Interviewer: How does a binder grip a surface that mixes exposed glycine backbone with tyrosines, polar side chains and positive charges? That is the problem at this site on Tae4, a type VI secretion amidase effector from Pseudomonadota.

The target sequence is: MKPSFFTLKKKHYSSVQIDGDVLYSEVGYNYEALQQQNAGYVNTCATRMSLALIKSGVSFNGRLTIKSGDWKGKKIETGAKLLADQLSRADVFGRPVIWCDSEKFKTDTSNKRGVVFFWKITGYGGGHIDLIEPSTTGAICHSHCYFSCKEIWFWELN

The starting minibinder, 89 residues long, is: NLTSGQLIMMIVMAERMKREGVVVDSEGLTKEQRVEKIFQEIKANLDVFFGPGDEDDEEGKKSKKLAEELAKMSKKELKAELKKRKAQL

This is the structural model for those sequences.
């Protein structure tokens, strides 16, 4: 069952407010040690979203077991694309709406808010999962929007 | 001060930007200023690199392979490799 946008945002750590070392320490890991195992851990967006979803009562599969705190034993998905795939399951959030044109995305969702996934970001080739909502200056993301990408996936939340 | 993981990802992202022909606006900049601008942009965008397990195509697999090779290096060696890659841009 989908949480409200507000509920999810209250539990989501923005990368501009909470550093990755603080984030991973809360769930029982050393951020630098994880990066030594796989440099992909430098990208924290999926862990931030996973933790917010877990705290909001959303059930899904993930590869990193929380080692400490109130959520010990729950599983984080640390890959942005893999987390987007988890959310796409009918028993989680269901199929997203997908755009291949960022300007059309902005127009079509100008009054909507929810979870956004930017896939195949220009120059970097990776993905970013975040919260997005309208503002007086257009759409804003809780951490960062990456509209120069091949695909934008969106799940609207109330 | 960058971690070894962050140094690896900066090298991987720079290599991918070069492969894909990504152009950073460099009008009026020296070569050194252009290179520094590229690497500051990469550093500011580390959240866009594929996470663990997001390597689903040939370009992502190349990036993962390079990251695994770089992971064998010390931090000192990674700094030297980054300097070498900067000179190649």

Designer: Its first helix lies against the target's A39, V42 and Y124, while the loop after its second helix supplies packing, hydrogen bonds and salt bridges. All structures and binding effects here are computed, not measured. Each design is compared with the parent sequence, the best one so far.

Interviewer: Take the replacements Q6M/D57S. The binder's Q6 rests on target V42, and its D57 forms a salt bridge with target K120. What happens?

Designer: The design scores far below the parent sequence and has no reliable predicted placement. Removing the charge pair may matter, but the two replacements cannot be judged separately.

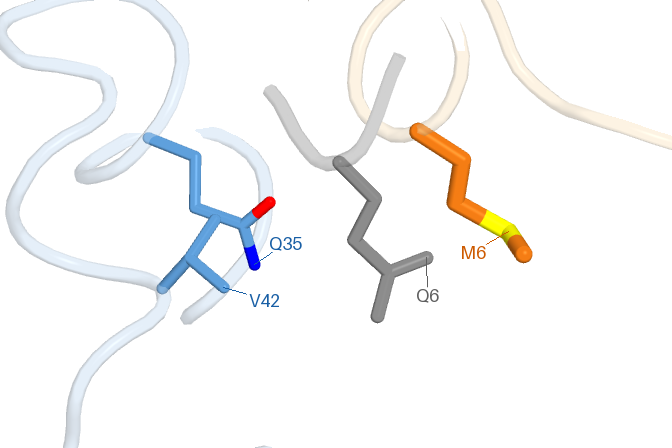
Q6M is overlaid on the earlier design's pose near target Q35 and V42, with the old side chain gray, the new one orange and target residues blue. Throughout, dashed lines are the polar contacts of just the one model drawn; only those that persist from model to model count as bonds in the text.

Interviewer: What about G5Y? This glycine in the first helix only grazes the target's Q35, A39 and V42.

Designer: It is inferior by the score, and again the binder's placement is uncertain. A tyrosine ring may not fit where the helix passes so near the target.

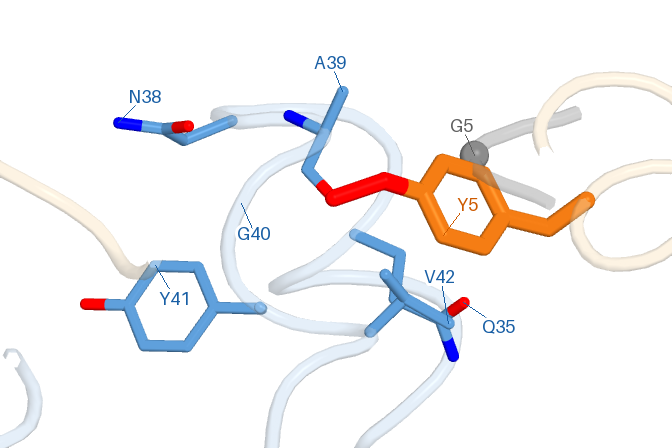
G5Y is shown with target Q35, A39, V42 and their neighbors.

Interviewer: In the loop, binder V48 packs against target I121, Y124 and Y146 and makes a backbone hydrogen bond with target G127. How does V48A fare?

Designer: It scores far above the parent sequence and takes its place. Alanine keeps the same packing partners, while the backbone bond moves to target G126. I infer that a methyl group suits this recess, and that dropping valine's branches lets the loop settle differently.

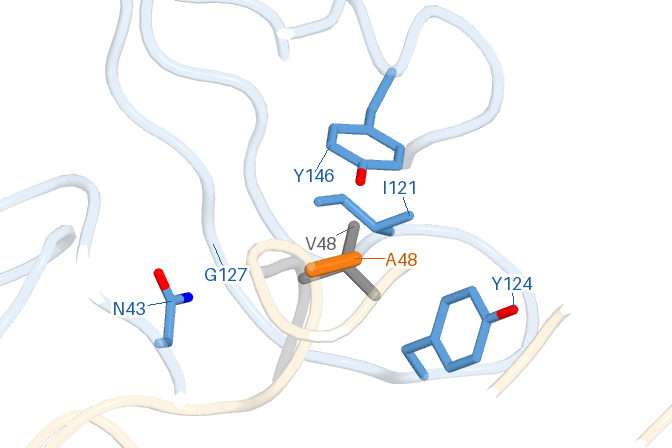
V48A is shown among target I121, Y124, G127 and Y146.

Interviewer: Binder S4, early in the first helix, hardly reaches target E32. What does S4A do?

Designer: This design is superior by the score, so A4 is kept. The contact stays marginal, though the distant binder D54 gains packing on target A80 and a bond to the L82 backbone. Alanine favors helices, which may help, but its own contacts offer no explanation.

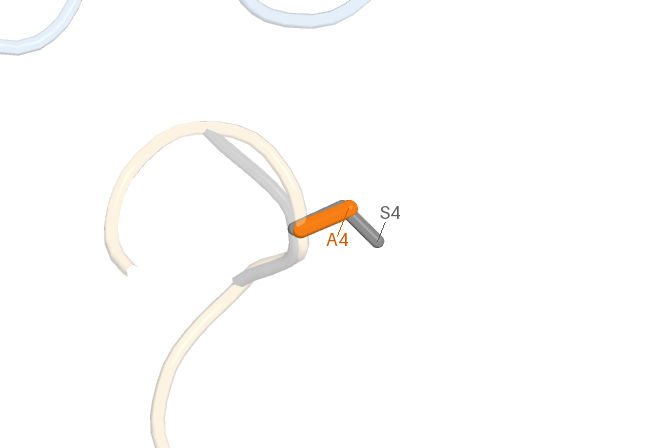
S4A is shown with no target residue close enough to draw.

Interviewer: Consider F49L/G51R in the loop. F49 packs against target V42 and Y124, with its backbone bonded to N43. G51 just brushes target G40, N43 and T78.

Designer: The pair scores below the parent sequence. Leucine retains the N43 bond and Y124 contact but loses V42. Arginine packs against target G40, Y41 and T78 and hydrogen-bonds to T78, yet brings its positive charge near target R63. Repulsion is plausible, although either replacement could be responsible.

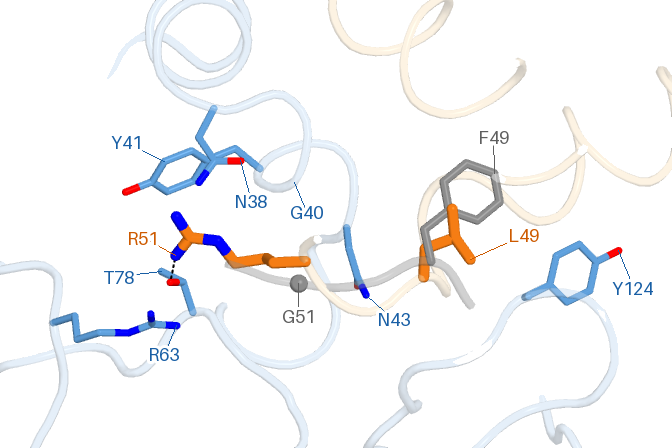
F49L/G51R is shown with target residues including G40, N43, R63, T78 and Y124.

Interviewer: And E20L, where the glutamate in the first helix lightly touches target G123?

Designer: By the score, it is inferior. Leucine finds no lasting target contact. Glutamate can accept a hydrogen bond from exposed backbone, as it does at G123 in the starting design, and leucine's side chain cannot, which may be the cost.

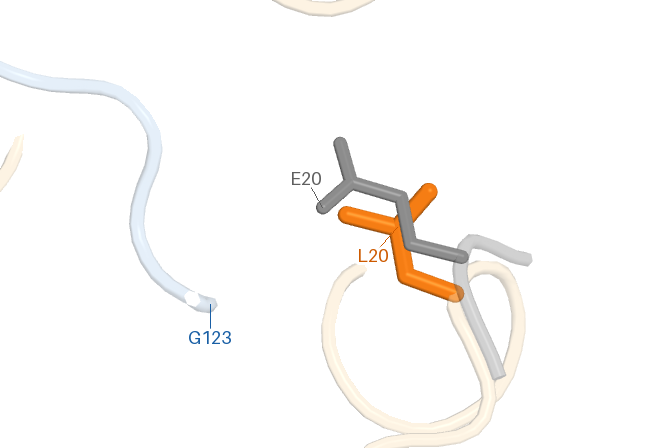
E20L is shown beside target G123.

Interviewer: A48V restores the valine. Binder A48 currently sits against target I121, Y124 and Y146, with its backbone bonded to G126.

Designer: That scores far below the parent sequence. Valine contacts target N43, H128 and Y146, giving up I121, Y124 and the G126 bond. Next door, binder D47 loses its hold on target H128. The extra bulk seems to displace the loop.

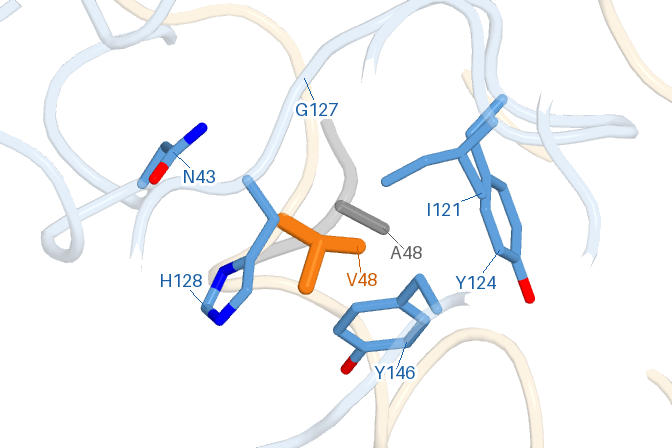
A48V is shown with target N43, I121, Y124, H128 and Y146.

Interviewer: How about Q6N/D47N? Binder Q6 lies on target V42. Binder D47, in the loop, hydrogen-bonds with target N43, T44 and H128 and packs against N43, C45 and H128.

Designer: The result is far inferior by the score. N6 trades V42 for a backbone bond to target Q35. N47 keeps N43 and T44 but loses C45 and H128. Aspartate's charge may help seat the loop, but both designs that replace Q6 fare badly, so that position is suspect too.

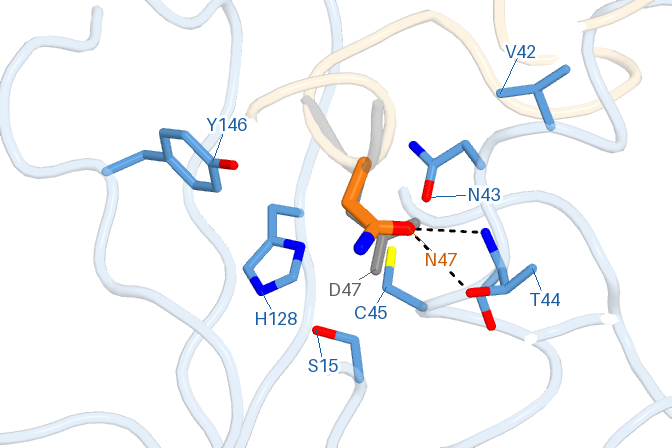
D47N is shown near target N43, T44, C45 and H128.

Interviewer: F49A/F50M removes two rings from the loop. F49 contacts target V42 and Y124 and bonds to N43 through its backbone, while F50 covers target G125 and G126.

Designer: It scores above the parent sequence, and both replacements are carried forward. A49 keeps only the N43 bond, and M50 merely skims target G40 and G126. Meanwhile, binder M17 gains packing on target Y124, and both M17 and E20 gain bonds to the target's G123 backbone. Less loop bulk may let the first helix seat better, though neither replacement earns the credit alone.

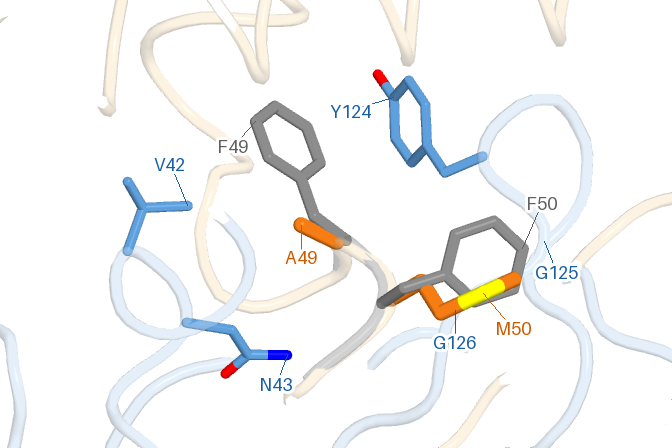
F49A/F50M is shown with target V42, N43, Y124, G125 and G126.

Interviewer: What of N45M/A49G? N45, in the binder's second helix, packs against target Y124 and Y146 and hydrogen-bonds to Y146. A49 has its backbone bond to target N43.

Designer: Together they score far below the parent sequence. Methionine touches both tyrosines but loses the hydrogen bond, while glycine keeps the N43 bond. Binder E20 and V22 also stop packing on target G123. The missing polar contact, a floppier loop, or both could account for it.

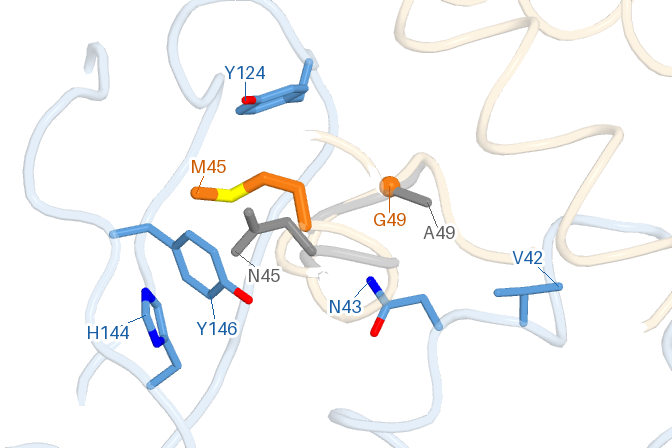
N45M/A49G is shown with target V42, N43, Y124 and Y146.

Interviewer: K64, in the binder's third helix, makes only glancing contact with target N38. What comes of K64W?

Designer: It scores about level with the parent sequence, which stays. Tryptophan leans on target G40, but an added contact at the rim apparently contributes little.

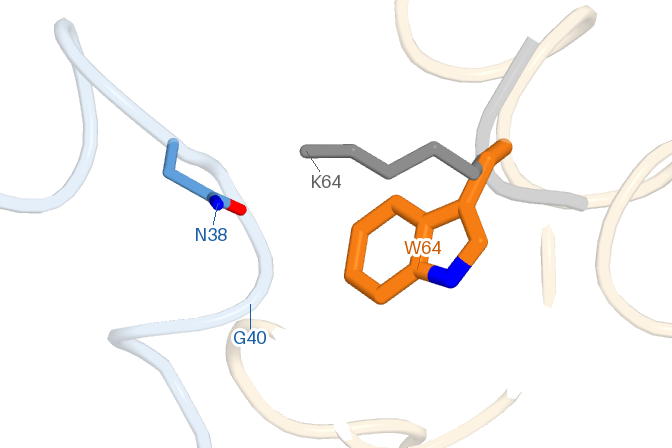
K64W is shown near target N38 and G40.

Interviewer: In M13Y/G51K, the old methionine in the first helix rests on target Y124, and the loop glycine grazes target G40.

Designer: This one is far inferior by the score. Tyrosine still meets Y124, but binder M17 loses it, and binder E20 and V22 stop packing on target G123. Lysine packs on G40 and bonds to target T78, with its charge close to target R63. Crowding in the helix and repulsion in the loop are both possible causes.

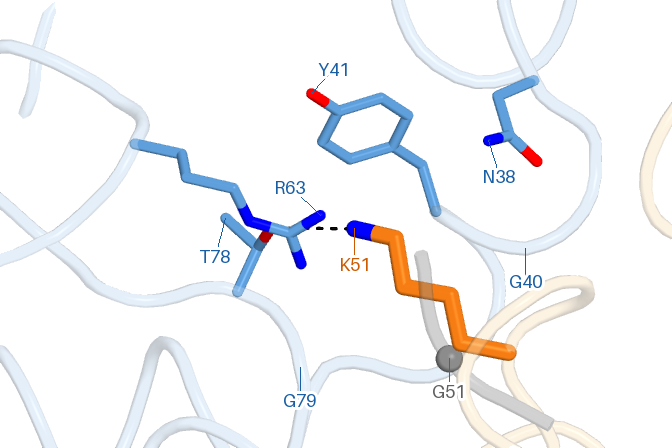
G51K is shown with target G40, R63, T78 and nearby residues.

Interviewer: Binder L46, in the loop, lies against target V42. How does L46M compare?

Designer: The score is essentially unchanged, and leucine stays. Methionine makes the same contact, suggesting that either nonpolar side chain can cover this valine.

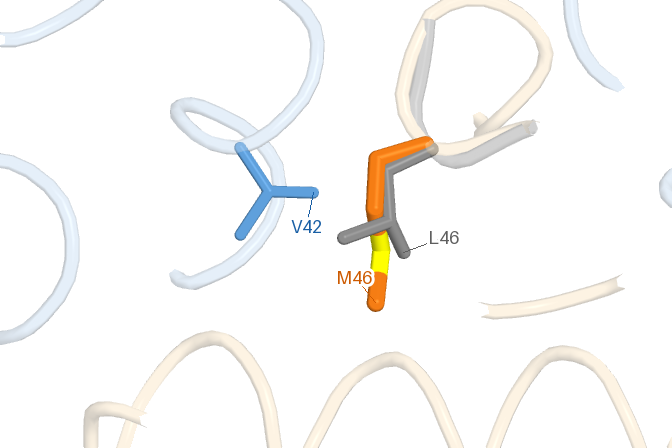
L46M is shown against target V42.

Interviewer: What does A48V do now that A49 and M50 are in place? The binder's alanine still packs against target I121, Y124 and Y146.

Designer: Again it scores far below the parent sequence. Valine keeps those partners this time, but binder D47 stops packing on target N43, and binder D54 loses its K81 contact and L82 backbone bond on the target. The branched side chain seems to disturb the rest of the loop even when its own contacts survive.

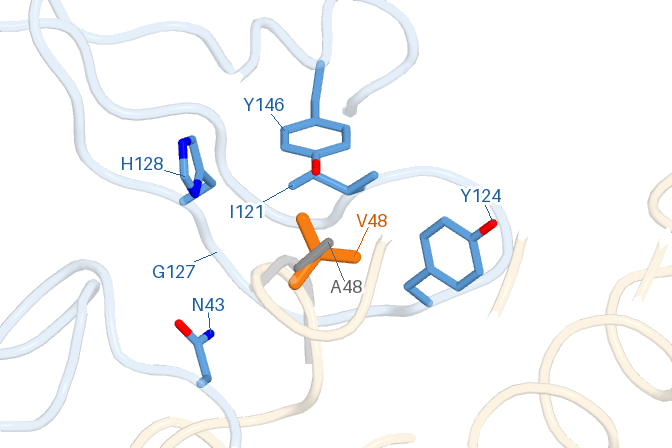
A48V is shown with target I121, Y124, G127, H128 and Y146.

Interviewer: And G51V by itself, at the loop glycine that skims target G40?

Designer: The design is inferior by the score. Valine reaches target N43 and G79, but binder P52 comes off target G40 and Y41, and binder D47 loses packing on N43. Since valine is uncharged, repulsion cannot be the whole story at this position. The loop probably needs glycine's small size or backbone freedom.

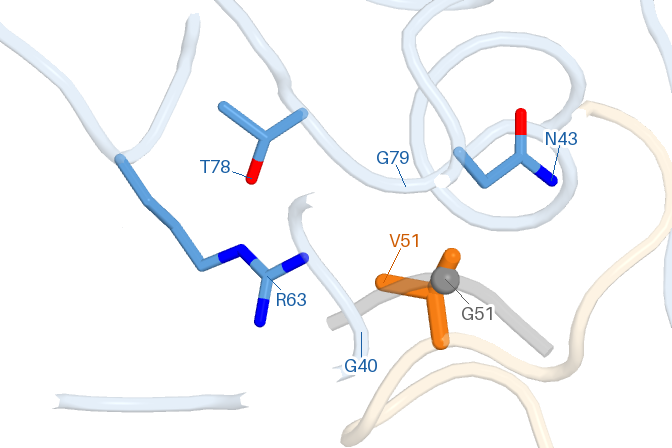
G51V is shown among target G40, N43, R63, T78 and G79.

Interviewer: Take R16N/G51N. R16, in the first helix, lies along target Y124, and G51 has that same light contact with target G40.

Designer: It scores below the parent sequence. N16 exchanges Y124 packing for a bond to the target's G123 backbone. N51 contacts target N43, G79 and A80 and bonds to the A80 backbone, while binder P52 loses target T78 and binder D54 loses G79. That fits a side chain at 51 displacing its neighbors, though R16N may share the blame.

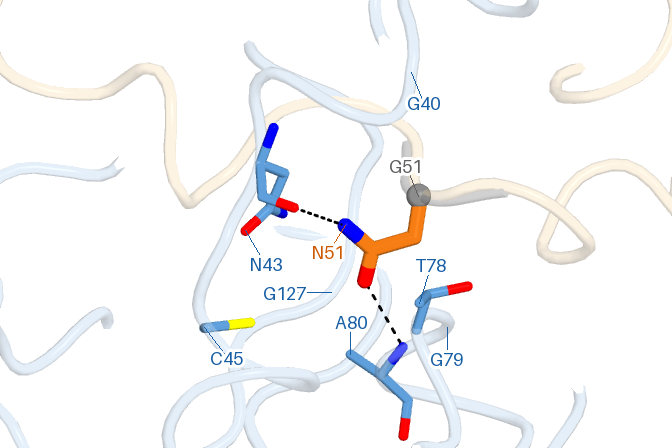
G51N is shown with target residues including N43, T78, G79 and A80.

Interviewer: What about A49R, where the binder's alanine holds target N43 through its backbone?

Designer: By the score, it is far inferior. Arginine keeps that bond but adds no contact of its own. Binder E55 gains a salt bridge with target K120, but binder A48 loses target I121, and the bonds from binder M17 and D54 to the target's G123 and L82 disappear. A long, charged side chain here may unsettle the whole arrangement.

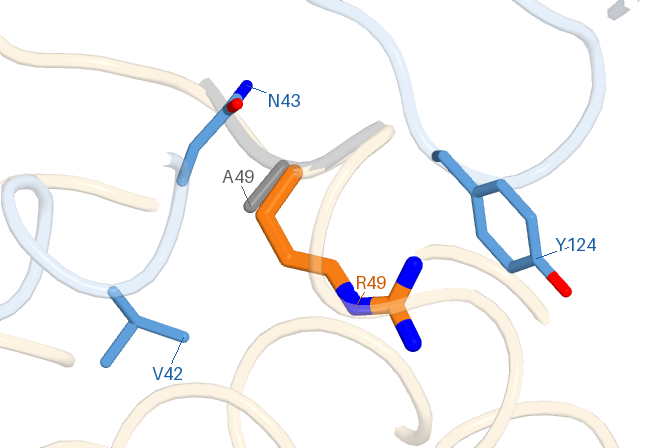
A49R is shown near target V42, N43 and Y124.

Interviewer: Which design is best overall?

Designer: The one carrying S4A/V48A/F49A/F50M. It scores far above the starting design, and its interface is predicted with confidence.

Its sequence is: NLTAGQLIMMIVMAERMKREGVVVDSEGLTKEQRVEKIFQEIKANLDAAMGPGDEDDEEGKKSKKLAEELAKMSKKELKAELKKRKAQL

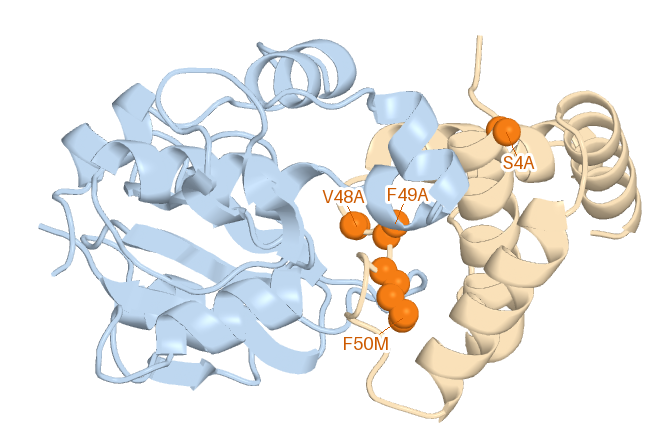
The final complex shows the target in pale blue and the binder in pale orange, with side chains that differ from the start as orange spheres.

Interviewer: So what does this target want from a binder?

Designer: The predictions favor a compact loop that lies close to the surface. The clearest preferences are alanine over valine at binder position 48, against target I121, Y124 and Y146, and glycine at 51, beside the binder's P52, which packs on target N38, G40, Y41 and T78. Alanine at 49 with methionine at 50 is favored as a pair, and alanine is preferred to serine at 4.

Polar anchors surround this loop in the model, although none is tested alone. Binder N45 bonds to target Y146, and binder D47 to target N43, T44 and H128. Binder D54 meets the target backbone from A80 to L82, while binder D56 and D57 pair with target K120.

Nonpolar side chains at binder positions 8, 9 and 46 cover the target's A39 and V42 patch. Binder M13, R16 and M17 lie on target Y124, and binder E20 bonds to the target's G123 backbone. The predictions discourage tyrosine at binder position 5, leucine at 20, arginine at 49, and any of the side chains tried at 51, including positive ones near target R63. They favor leaving the loop room to settle over adding bulk for extra contacts.